# Redesigning a minibinder for a COQ10 START domain protein

The target is a coenzyme Q-binding protein COQ10 START domain-containing protein from Sordariales.

Target sequence: MAPFSLPADTAFPSDKAAVLPAPLPTPSHGPGGSFTIASSTRINAPPSKCLDIVRNAADYPSWNPFCRLVKIDSQPSPPPPSTTTTTTTTTLPPDHLHLGTVFTFDVHFNPSPDSKPSTRSQERVSVLEDITDPSSKKVIGHRIGWVQIGPQPDWMLRCERIQEFVQVEAPDGKEGVTTTEYRNWETFYGAVAVVVRLAAGEGVRRGFEGWMGGLKKKAEEGGGN

Starting binder: RKVKVFKISATPDDDDSDDDEDEEDLKDLLSKFKDSDVVADLIQFLLGFDPESPSEDSESFPLDDDESLSVRIYETEEGGNYRYTFVIVLT

Predicted structure:
């Protein structure tokens, strides 16, 4: 089975978020979306540090102006231990996102620090995997994603959000600095996706910019290890 | 003096946006509620819709003094196929 990949010439908005000219596929739902909102930036921190921030559900209030609280609704059964190391991973950390974790975001379309959540969105982590350079076979990054879940039928409304953290060489040749290319997109599918775009698209777009900026700032604290 | 009605019709098997030319009218209607709790409540209504539920498939959202936004979802059956119509009404 081939790993998931985007079309080779896919362009992401740099340092901003935008509705793309054409929707992108996602691993769980494939092609055929109605619209995609996407964003990207460079983060002066390793991909693993960026991923760890996104996985740490308890710490979202400290950095994320868009999704300010994450409630873990359920955790999956632990995967079997992969090696002979001290099976210390037989229990999943209860405050972290894992493949199959079900959780709920408090989503704030209003950027005011005192705003109440605009909506709550339940999600399931659908993707948590390494990105491997096909030529060198080395792990160069990470991918995490989640699908919205609810009682609505799939033909009516579905969405999946994907975030990728890929190691890149610093463009200025800054020695010893690890830089991550952060790419984020969410694709909305279904008959009423147009209503979501018209009603909430700007809120999501602005929210993605806030998420991206908060993540970058948090990851770059303490230097670019 | 009445109501603006916007319809989106779809069938599960025959993906058809129908491209109601009223998209600009829907955009104009929804722009009156930018960043409002009503937009969020509309989204929550759509996310909570369950065609297997016996509950009412409609919701109304008060806006200004004498305005409200309501959403209703209809299921109709013709020839063994189901069609769903999403009707958004400003009154």
């Amino acid at each position: 089975m081939a790993p998931f990949s985007l079309p080779a010439d896919t362009a992401f908005p740099s340092d901003k978020a935008a509705v793309l000219p054409a929707p992108l596929p996602t691993p769980s739902h494939g092609p055929g979306g109605s619209f995609t909102i996407a964003s990207s930036t460079r983060i002066n921190a390793p991909p693993s540090k960026c991923l760890d921030i996104v996985r740490n559900a308890a710490d979202y209030p400290s950095w994320n102006p868009f999704c300010r609280l994450v409630k873990i609704d359920s955790q999956p059964s632990p995967p079997p231990p992969s090696t002979t190391t001290t099976t210390t991973t037989t229990t999943l950390p209860p405050d972290h996102l894992h493949l199959g974790t079900v959780f709920t975001f408090d989503v704030h379309f209003n950027p005011s620090p005192d705003s109440k959540p605009s909506t709550r969105s339940q999600e399931r982590v659908s993707v948590l995997e390494d990105i491997t350079d096909p030529s060198s076979k080395k792990v160069i990054g990470h991918r995490i994603g989640w699908v919205q879940i609810g009682p609505q039928p799939d033909w009516m409304l579905r969405c999946e959000r994907i975030q990728e953290f890929v190691q890149v060489e610093a463009p200025d040749g800054k020695e010893g600095v690890t830089t991550t290319e952060y790419r984020n997109w969410e694709t909305f599918y279904g008959a009423v996706a147009v209503v979501v775009r018209l009603a909430a698209g700007e809120g999501v777009r602005r929210g993605f910019e806030g998420w991206m900026g908060g993540l970058k700032k948090k990851a770059e604290e303490g230097g670019g290890n | 003096r009445k109501v603006k009605v916007f319809k989106i019709s779809a069938t599960p098997d025959d993906d058809d946006s129908d491209d109601d030319e009223d998209e600009e009218d829907l955009k104009d209607l929804l722009s009156k509620f930018k960043d409002s709790d009503v937009v969020a409540d509309l989204i929550q209504f759509l996310l909570g819709f369950d065609p297997e539920s016996p509950s009412e498939d409609s919701e109304s959202f008060p806006l200004d003094d004498d305005e409200s936004l309501s959403v209703r979802i209809y299921e109709t059956e013709e020839g063994g196929n189901y069609r769903y119509t999403f009707v958004i009404v400003l009154t």

All structures and binding effects here are model predictions, and experiments might show something different.

## K27L/L47V

The K27L/L47V mutant is predicted to compromise affinity severely. In the starting binder, our first template, Lys27 on helix 1 lies against the target's Leu198, and Leu47 on helix 2 meets the target's Gln148. The changes remove a charge at one site and shorten the side chain at the other. The mutant cannot be placed reliably on the target, so we cannot tell which matters more.

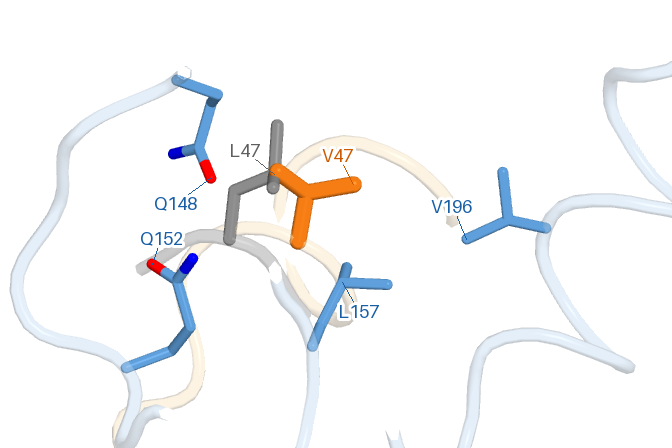
L47V laid onto the earlier design's pose near Gln148 and Leu157, with the old side chain gray, the new one orange and target residues blue. Only one of the repeated predictions is pictured each time, with dashes for its possible hydrogen bonds; the discussion ignores those that don't recur across predictions.

## V3E/K27R/L47M

For V3E/K27R/L47M, the predicted consequence is a gain in binding. Glu3, like the valine it replaces, has no lasting contact with the target. Arg27 still meets the target's Leu198, despite the like charge of nearby Arg197, and flexible Met47 keeps the contact with Gln148. Elsewhere, the binder's Asp15 gains the target's Trp155 and a salt bridge to Arg158, while binder Val39 reaches Ala200. The benefit may therefore be indirect. This mutant becomes the template.

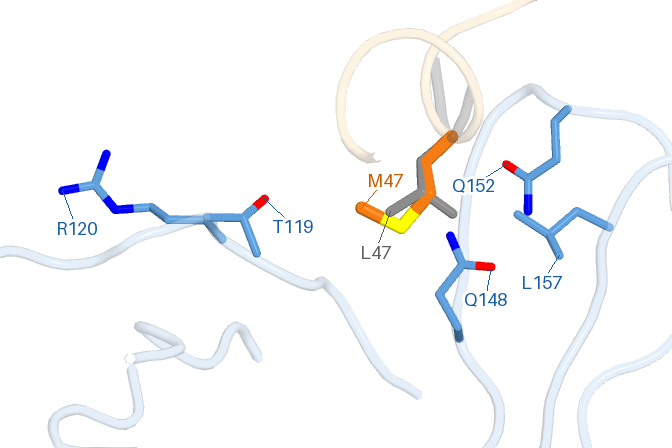
L47M with target residues Thr119, Gln148 and Leu157.

## L26M/L30Y/L46I

The sequence containing L26M/L30Y/L46I is expected to bind far more loosely. The three binder leucines cover a hydrophobic patch on the target: Leu26 meets Val194, Val195 and Leu198, Leu30 meets Leu198 and Ala199, and Leu46 meets Met156 and Val195. No dependable complex emerges for the mutant. The replacements are largely hydrophobic too, which suggests that shape matters at one or more of these sites.

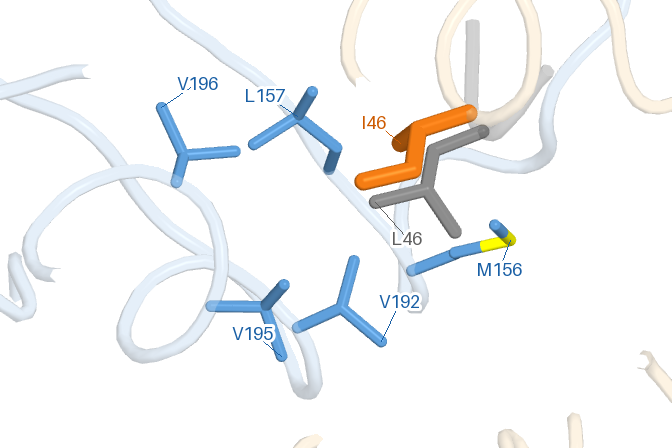
L46I with target residues Met156, Val192 and Val195.

## A10I/P51S

A10I/P51S is predicted to leave binding about unchanged. On the binder's first strand, the larger Ile10 keeps alanine's contact with target Trp155 and adds Ala191. In a binder loop, Ser51 sits against target Pro153 as the proline did. Meanwhile, binder Asp15 lets go of Trp155 and Arg158, so gains and losses may cancel. The template stays.

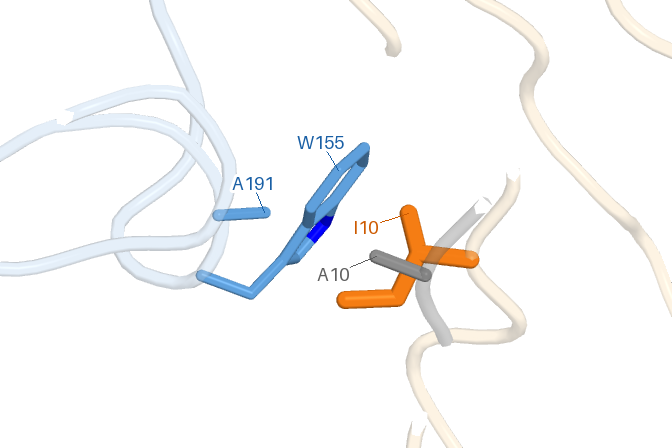
A10I with target residues Trp155 and Ala191.

## L26N/V39A

Applied to the template, L26N/V39A is predicted to be detrimental. Polar Asn26 gives up leucine's hold on the target's Val194, Val195 and Leu198, and the smaller Ala39 keeps Ala199 but no longer reaches Ala200. The salt bridges from binder Asp15 and Glu23 also disappear, as does Leu30's contact with Ala199. Binder Phe6 and Phe33 pick up contacts, but apparently too little to make up for the thinner cover over the target's helical surface.

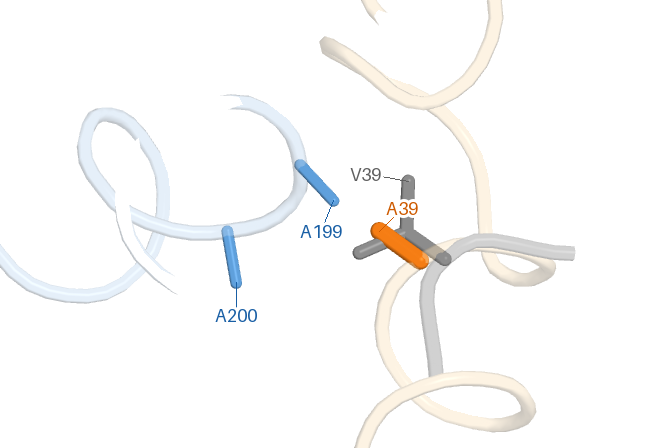
V39A with target residues Ala199 and Ala200.

## D15N/S17T/E23K

The D15N/S17T/E23K changes lower predicted affinity. Binder Asp15 had touched the target's Trp155, paired with Arg158 and made a backbone hydrogen bond to Ala191; neutral Asn15 keeps none of this. Thr17 loses serine's faint contact with Ala191. On helix 1, Lys23 reverses the charge that paired with target Arg197 and only grazes Val194 and Leu198. Removing acidic partners from the target's arginines is a plausible cause.

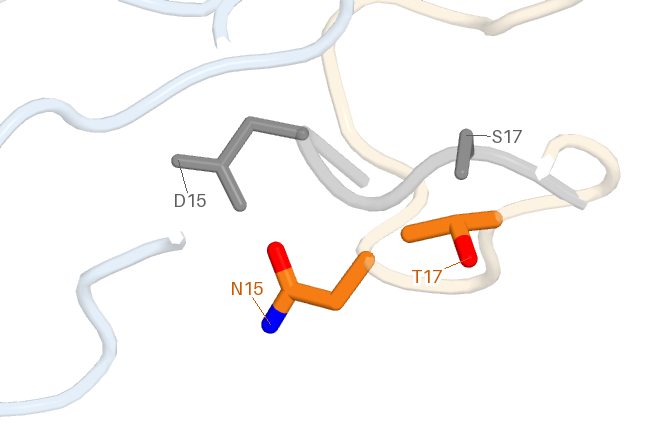
D15N and S17T, with the old binder laid onto the new pose and no target residue near enough to be drawn.

## D15E/L30M/V39I

For D15E/L30M/V39I, the model shows no real difference in binding. Glu15 preserves aspartate's charge and interactions and also touches target Gly190. Met30 covers the target's Leu198 and Ala199 as leucine did, and Ile39 covers Ala199 and Ala200 as valine did. Similar chemistry seems to do the same job here, and the template is kept.

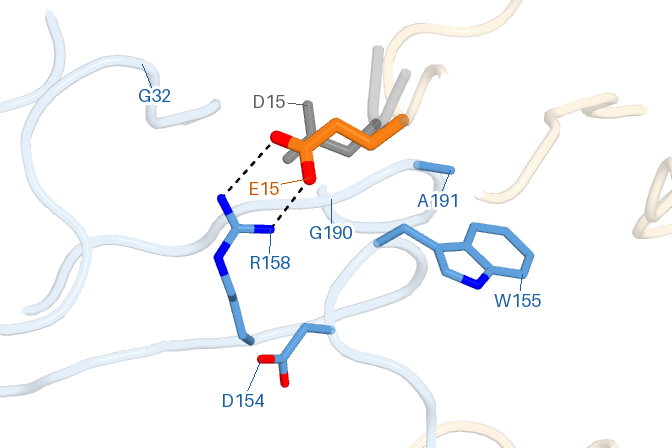
D15E with target residues Trp155, Arg158, Gly190 and Ala191.

## D15T/D50F/I73V

The sequence containing D15T/D50F/I73V is predicted to bind much less tightly. Thr15 lacks the charge that paired with target Arg158. Phe50 puts a bulky ring in the binder loop where aspartate met target Pro151, and Val73 trims a third-strand residue that only brushed target Met156. With no trustworthy model of this complex, the cause remains open.

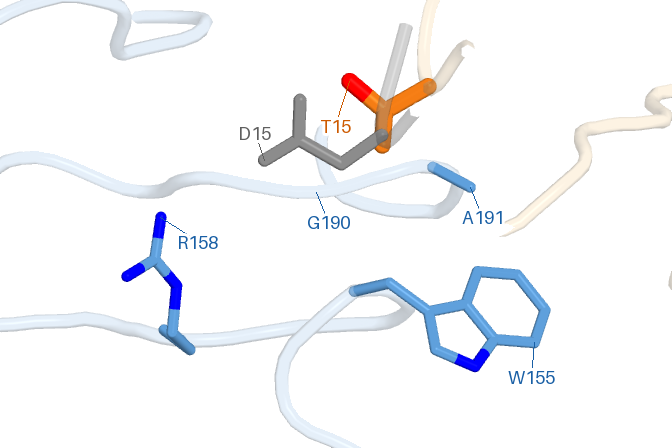
D15T with target residues Trp155, Arg158 and Ala191.

## D41K/I88F

D41K/I88F is predicted to strengthen binding. Position 41, on helix 2, makes no persistent target contact with either charge. On the fourth strand, Phe88 meets the target's Val195 as isoleucine did, and its broader ring may fill that space better, though neither change is tested alone. Binder Asp15 loses Trp155 and Arg158, so those contacts appear dispensable. This mutant becomes the template.

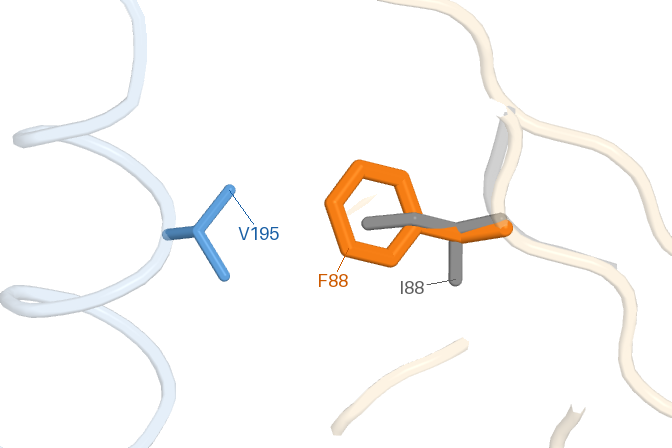
I88F with target residue Val195.

## S17N/Q44N/L46P

S17N/Q44N/L46P is predicted to be strongly detrimental. Asn17 loses serine's marginal contact with target Ala191, and Asn44, shorter than glutamine, loses the hydrogen bond to target Thr119. Pro46 keeps the target's Met156 but trades Val195 for Val192. Proline lacks a backbone NH and may distort helix 2. The whole binder shifts, making some new contacts while its Ala10, Glu23 and Leu26 slip off Trp155, Val194 and Val195, respectively.

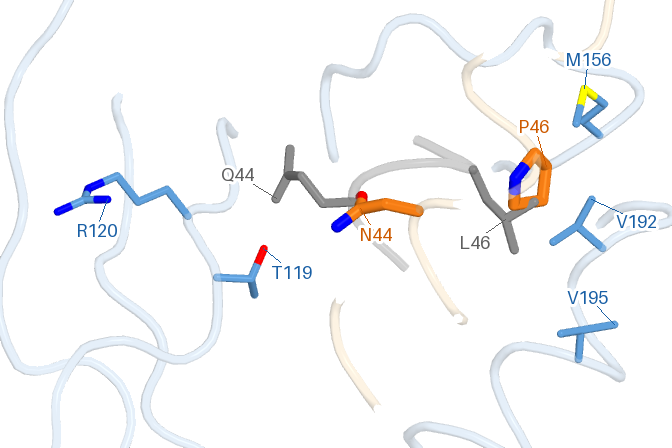
L46P and Q44N with target residues Thr119, Met156, Val192 and Val195.

## I8K/D50E/I73V

The I8K/D50E/I73V changes sharply reduce predicted affinity. Ile8, on the binder's first strand, skims the target's Ala191, Val192, Val194 and Val195, a nonpolar setting that probably suits lysine poorly. Glu50 lengthens the side chain beside target Pro151, and Val73 again shortens the one near Met156. The model finds no convincing placement for the mutant, so this reading rests on the template alone.

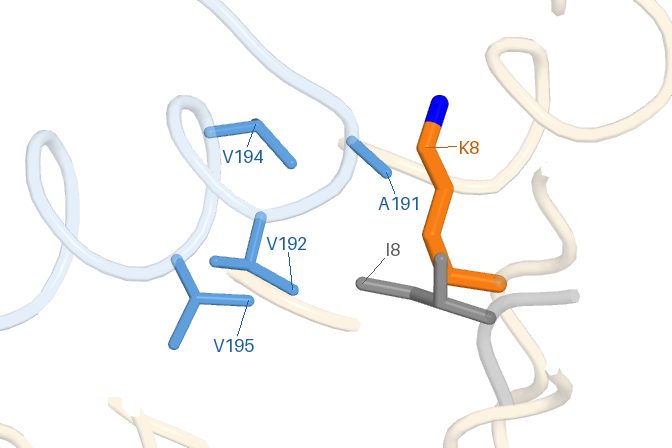
I8K with target residues Ala191, Val192, Val194 and Val195.

## A10I/D20L/S36E

With A10I/D20L/S36E, complex formation is predicted to improve. Ser36, on helix 2, only grazed the target. The longer Glu36 rests against the target's Phe109, hydrogen-bonds to the backbone of Asn110 and forms a salt bridge with Arg206. Ile10 again adds Ala191 to its Trp155 contact, Leu20 brushes Val194 where aspartate had no stable contact, and binder Met47 gains Leu157. Glu36 is a likely contributor, although it is not isolated. All three changes pass into the new template.

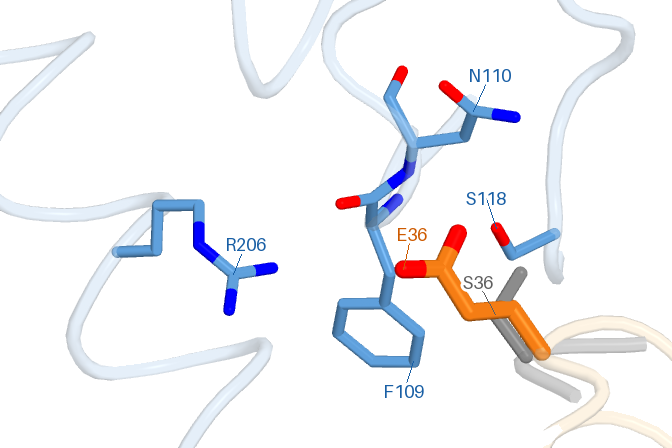
S36E with target residues Phe109, Asn110 and Arg206.

## I8V/D18V/D50N

The sequence containing I8V/D18V/D50N is expected to bind far more weakly. Val8 retreats from the target's valines and retains only a light touch on Ala191. In the binder's loops, Val18 gains a contact with Ala191 that aspartate lacked, and Asn50 still meets Pro151. These modest differences do not explain so large a loss, though both Ile8 and Asp50 have now been replaced repeatedly in poorly performing mutants.

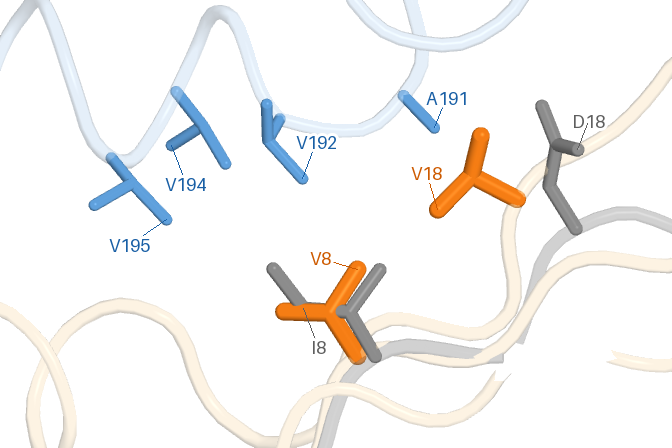
I8V and D18V with target residues Ala191, Val192, Val194 and Val195.

## F6L/I8V/A40Y

F6L/I8V/A40Y is predicted to weaken binding greatly. Neither residue at binder position 6 holds a target contact, and Val8 now loses touch altogether. Ala40, on helix 2, sat against the target's Ser118 and Thr119; Tyr40 keeps Ser118 but trades Thr119 for Phe109 and Ala200. Binder Glu36 loses Phe109, while Leu26 and Leu30 lose Val194 and Val195, respectively. The ring may crowd the interface, but I8V is also a suspect.

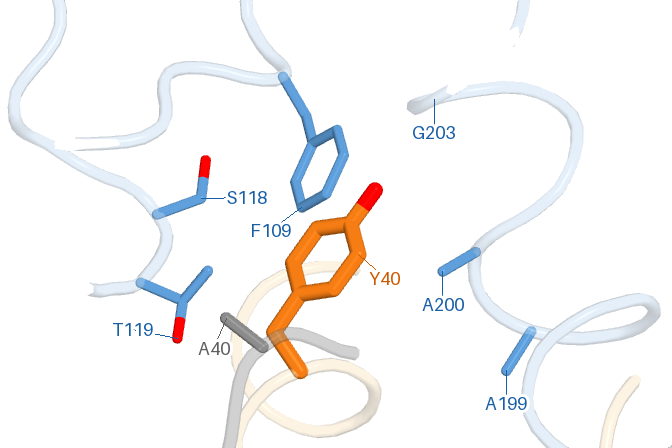
A40Y with target residues Phe109, Ser118, Thr119 and Ala200.

## I8Q/P12S/E36D

Applied to the template, I8Q/P12S/E36D is predicted to be highly unfavorable. Polar Gln8 only grazes target Ala191, and Ser12 abandons proline's contact with target Trp155. Asp36 keeps its charge and the Phe109 contact but loses Asn110 and Arg206, presumably because it is too short. Binder Leu20 settles onto Val194, but Leu26 leaves Val194 and Val195, and Met47 leaves Leu157, so the loss is spread across the interface.

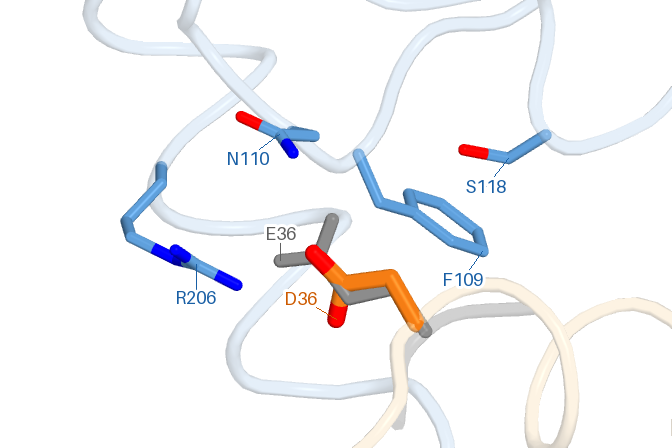
E36D with target residues Phe109, Asn110 and Arg206.

## L20F/Y84L

The L20F/Y84L mutant suffers a steep fall in predicted affinity. Phe20 enlarges a loop residue that just reached target Val194, while Leu84 removes a fourth-strand aromatic ring that lay against target Trp155. A flat ring may suit tryptophan better than a branched chain does, but the modelled complex is too uncertain to check this.

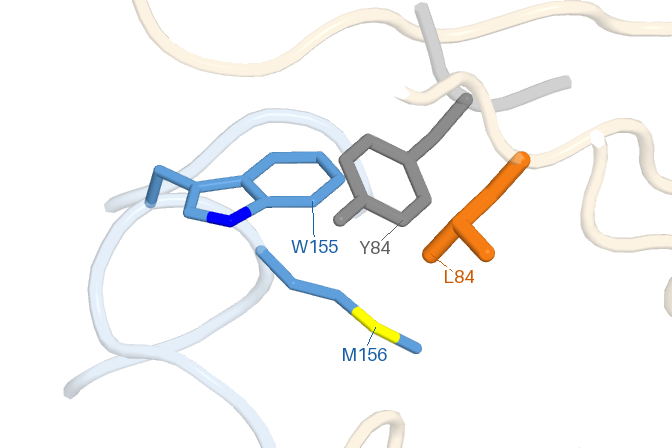
Y84L with target residues Trp155 and Met156.

## P12I/A40S/F86A

For P12I/A40S/F86A, the computed result is a large loss of binding. Ile12 replaces the proline beside target Trp155, and Ser40 adds a hydroxyl near the target's Ser118 and Thr119. Ala86 removes a fourth-strand ring that spanned the target's Trp155, Met156 and Val192. That probably leaves a hydrophobic cavity, although no reliable binding geometry is available to confirm it.

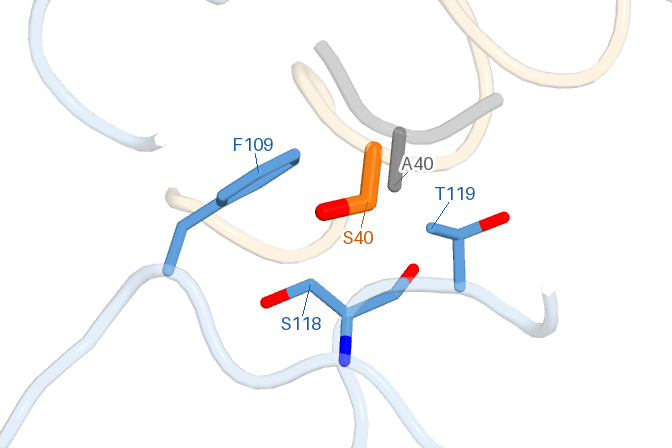
A40S with target residues Phe109, Ser118 and Thr119.

## What this target wants from a binder

The best design carries V3E/A10I/D20L/K27R/S36E/D41K/L47M/I88F. It is predicted to bind far better than the starting binder, and its interface is modelled with confidence.

Final binder: RKEKVFKISITPDDDDSDDLEDEEDLRDLLSKFKDEDVVAKLIQFLMGFDPESPSEDSESFPLDDDESLSVRIYETEEGGNYRYTFVFVLT

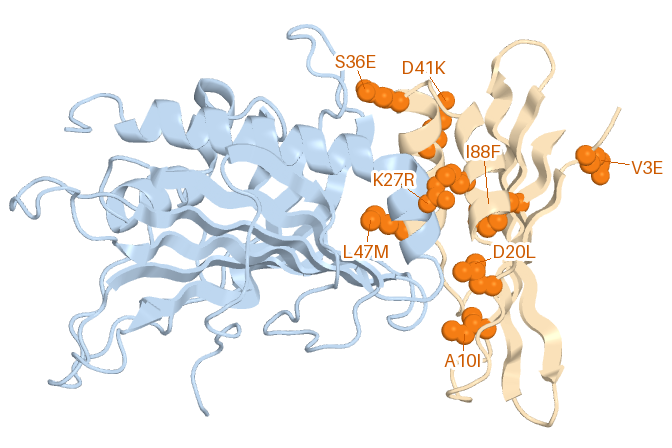
The final complex, with the target pale blue, the binder pale orange and side chains that differ from the start as orange spheres.

The predictions favor well-fitted hydrophobic cover over the target's helical stretch from Val194 to Ala200. The binder supplies it with Leu26, Leu30, Val39, Ile43, Leu46 and Phe88, and methionine at 30 with isoleucine at 39 appears tolerated. Around the target's Trp155 and Met156, they favor nonpolar Ile10 and Pro12 together with aromatic Tyr84 and Phe86. Binder Phe49 also meets Met156 and makes a backbone hydrogen bond to Gln152.

The favored polar contacts come from side chains with enough reach: binder Glu23 to target Arg197, Glu36 to Arg206 and the Asn110 backbone, and Gln44 to Thr119. The best design also keeps a small alanine at 40 and long, flexible side chains at 27 and 47.

The predictions argue against polar residues at 26, reversed charge at 23, bulk at 40, proline at 46, shorter side chains at 36 and 44, and loss of the rings at 84 and 86. Binder Ile8 and Asp50 also seem worth keeping despite their modest contacts, since every mutant replacing either has a large predicted loss. Because the changes always come in groups, each of these single-position preferences remains an inference.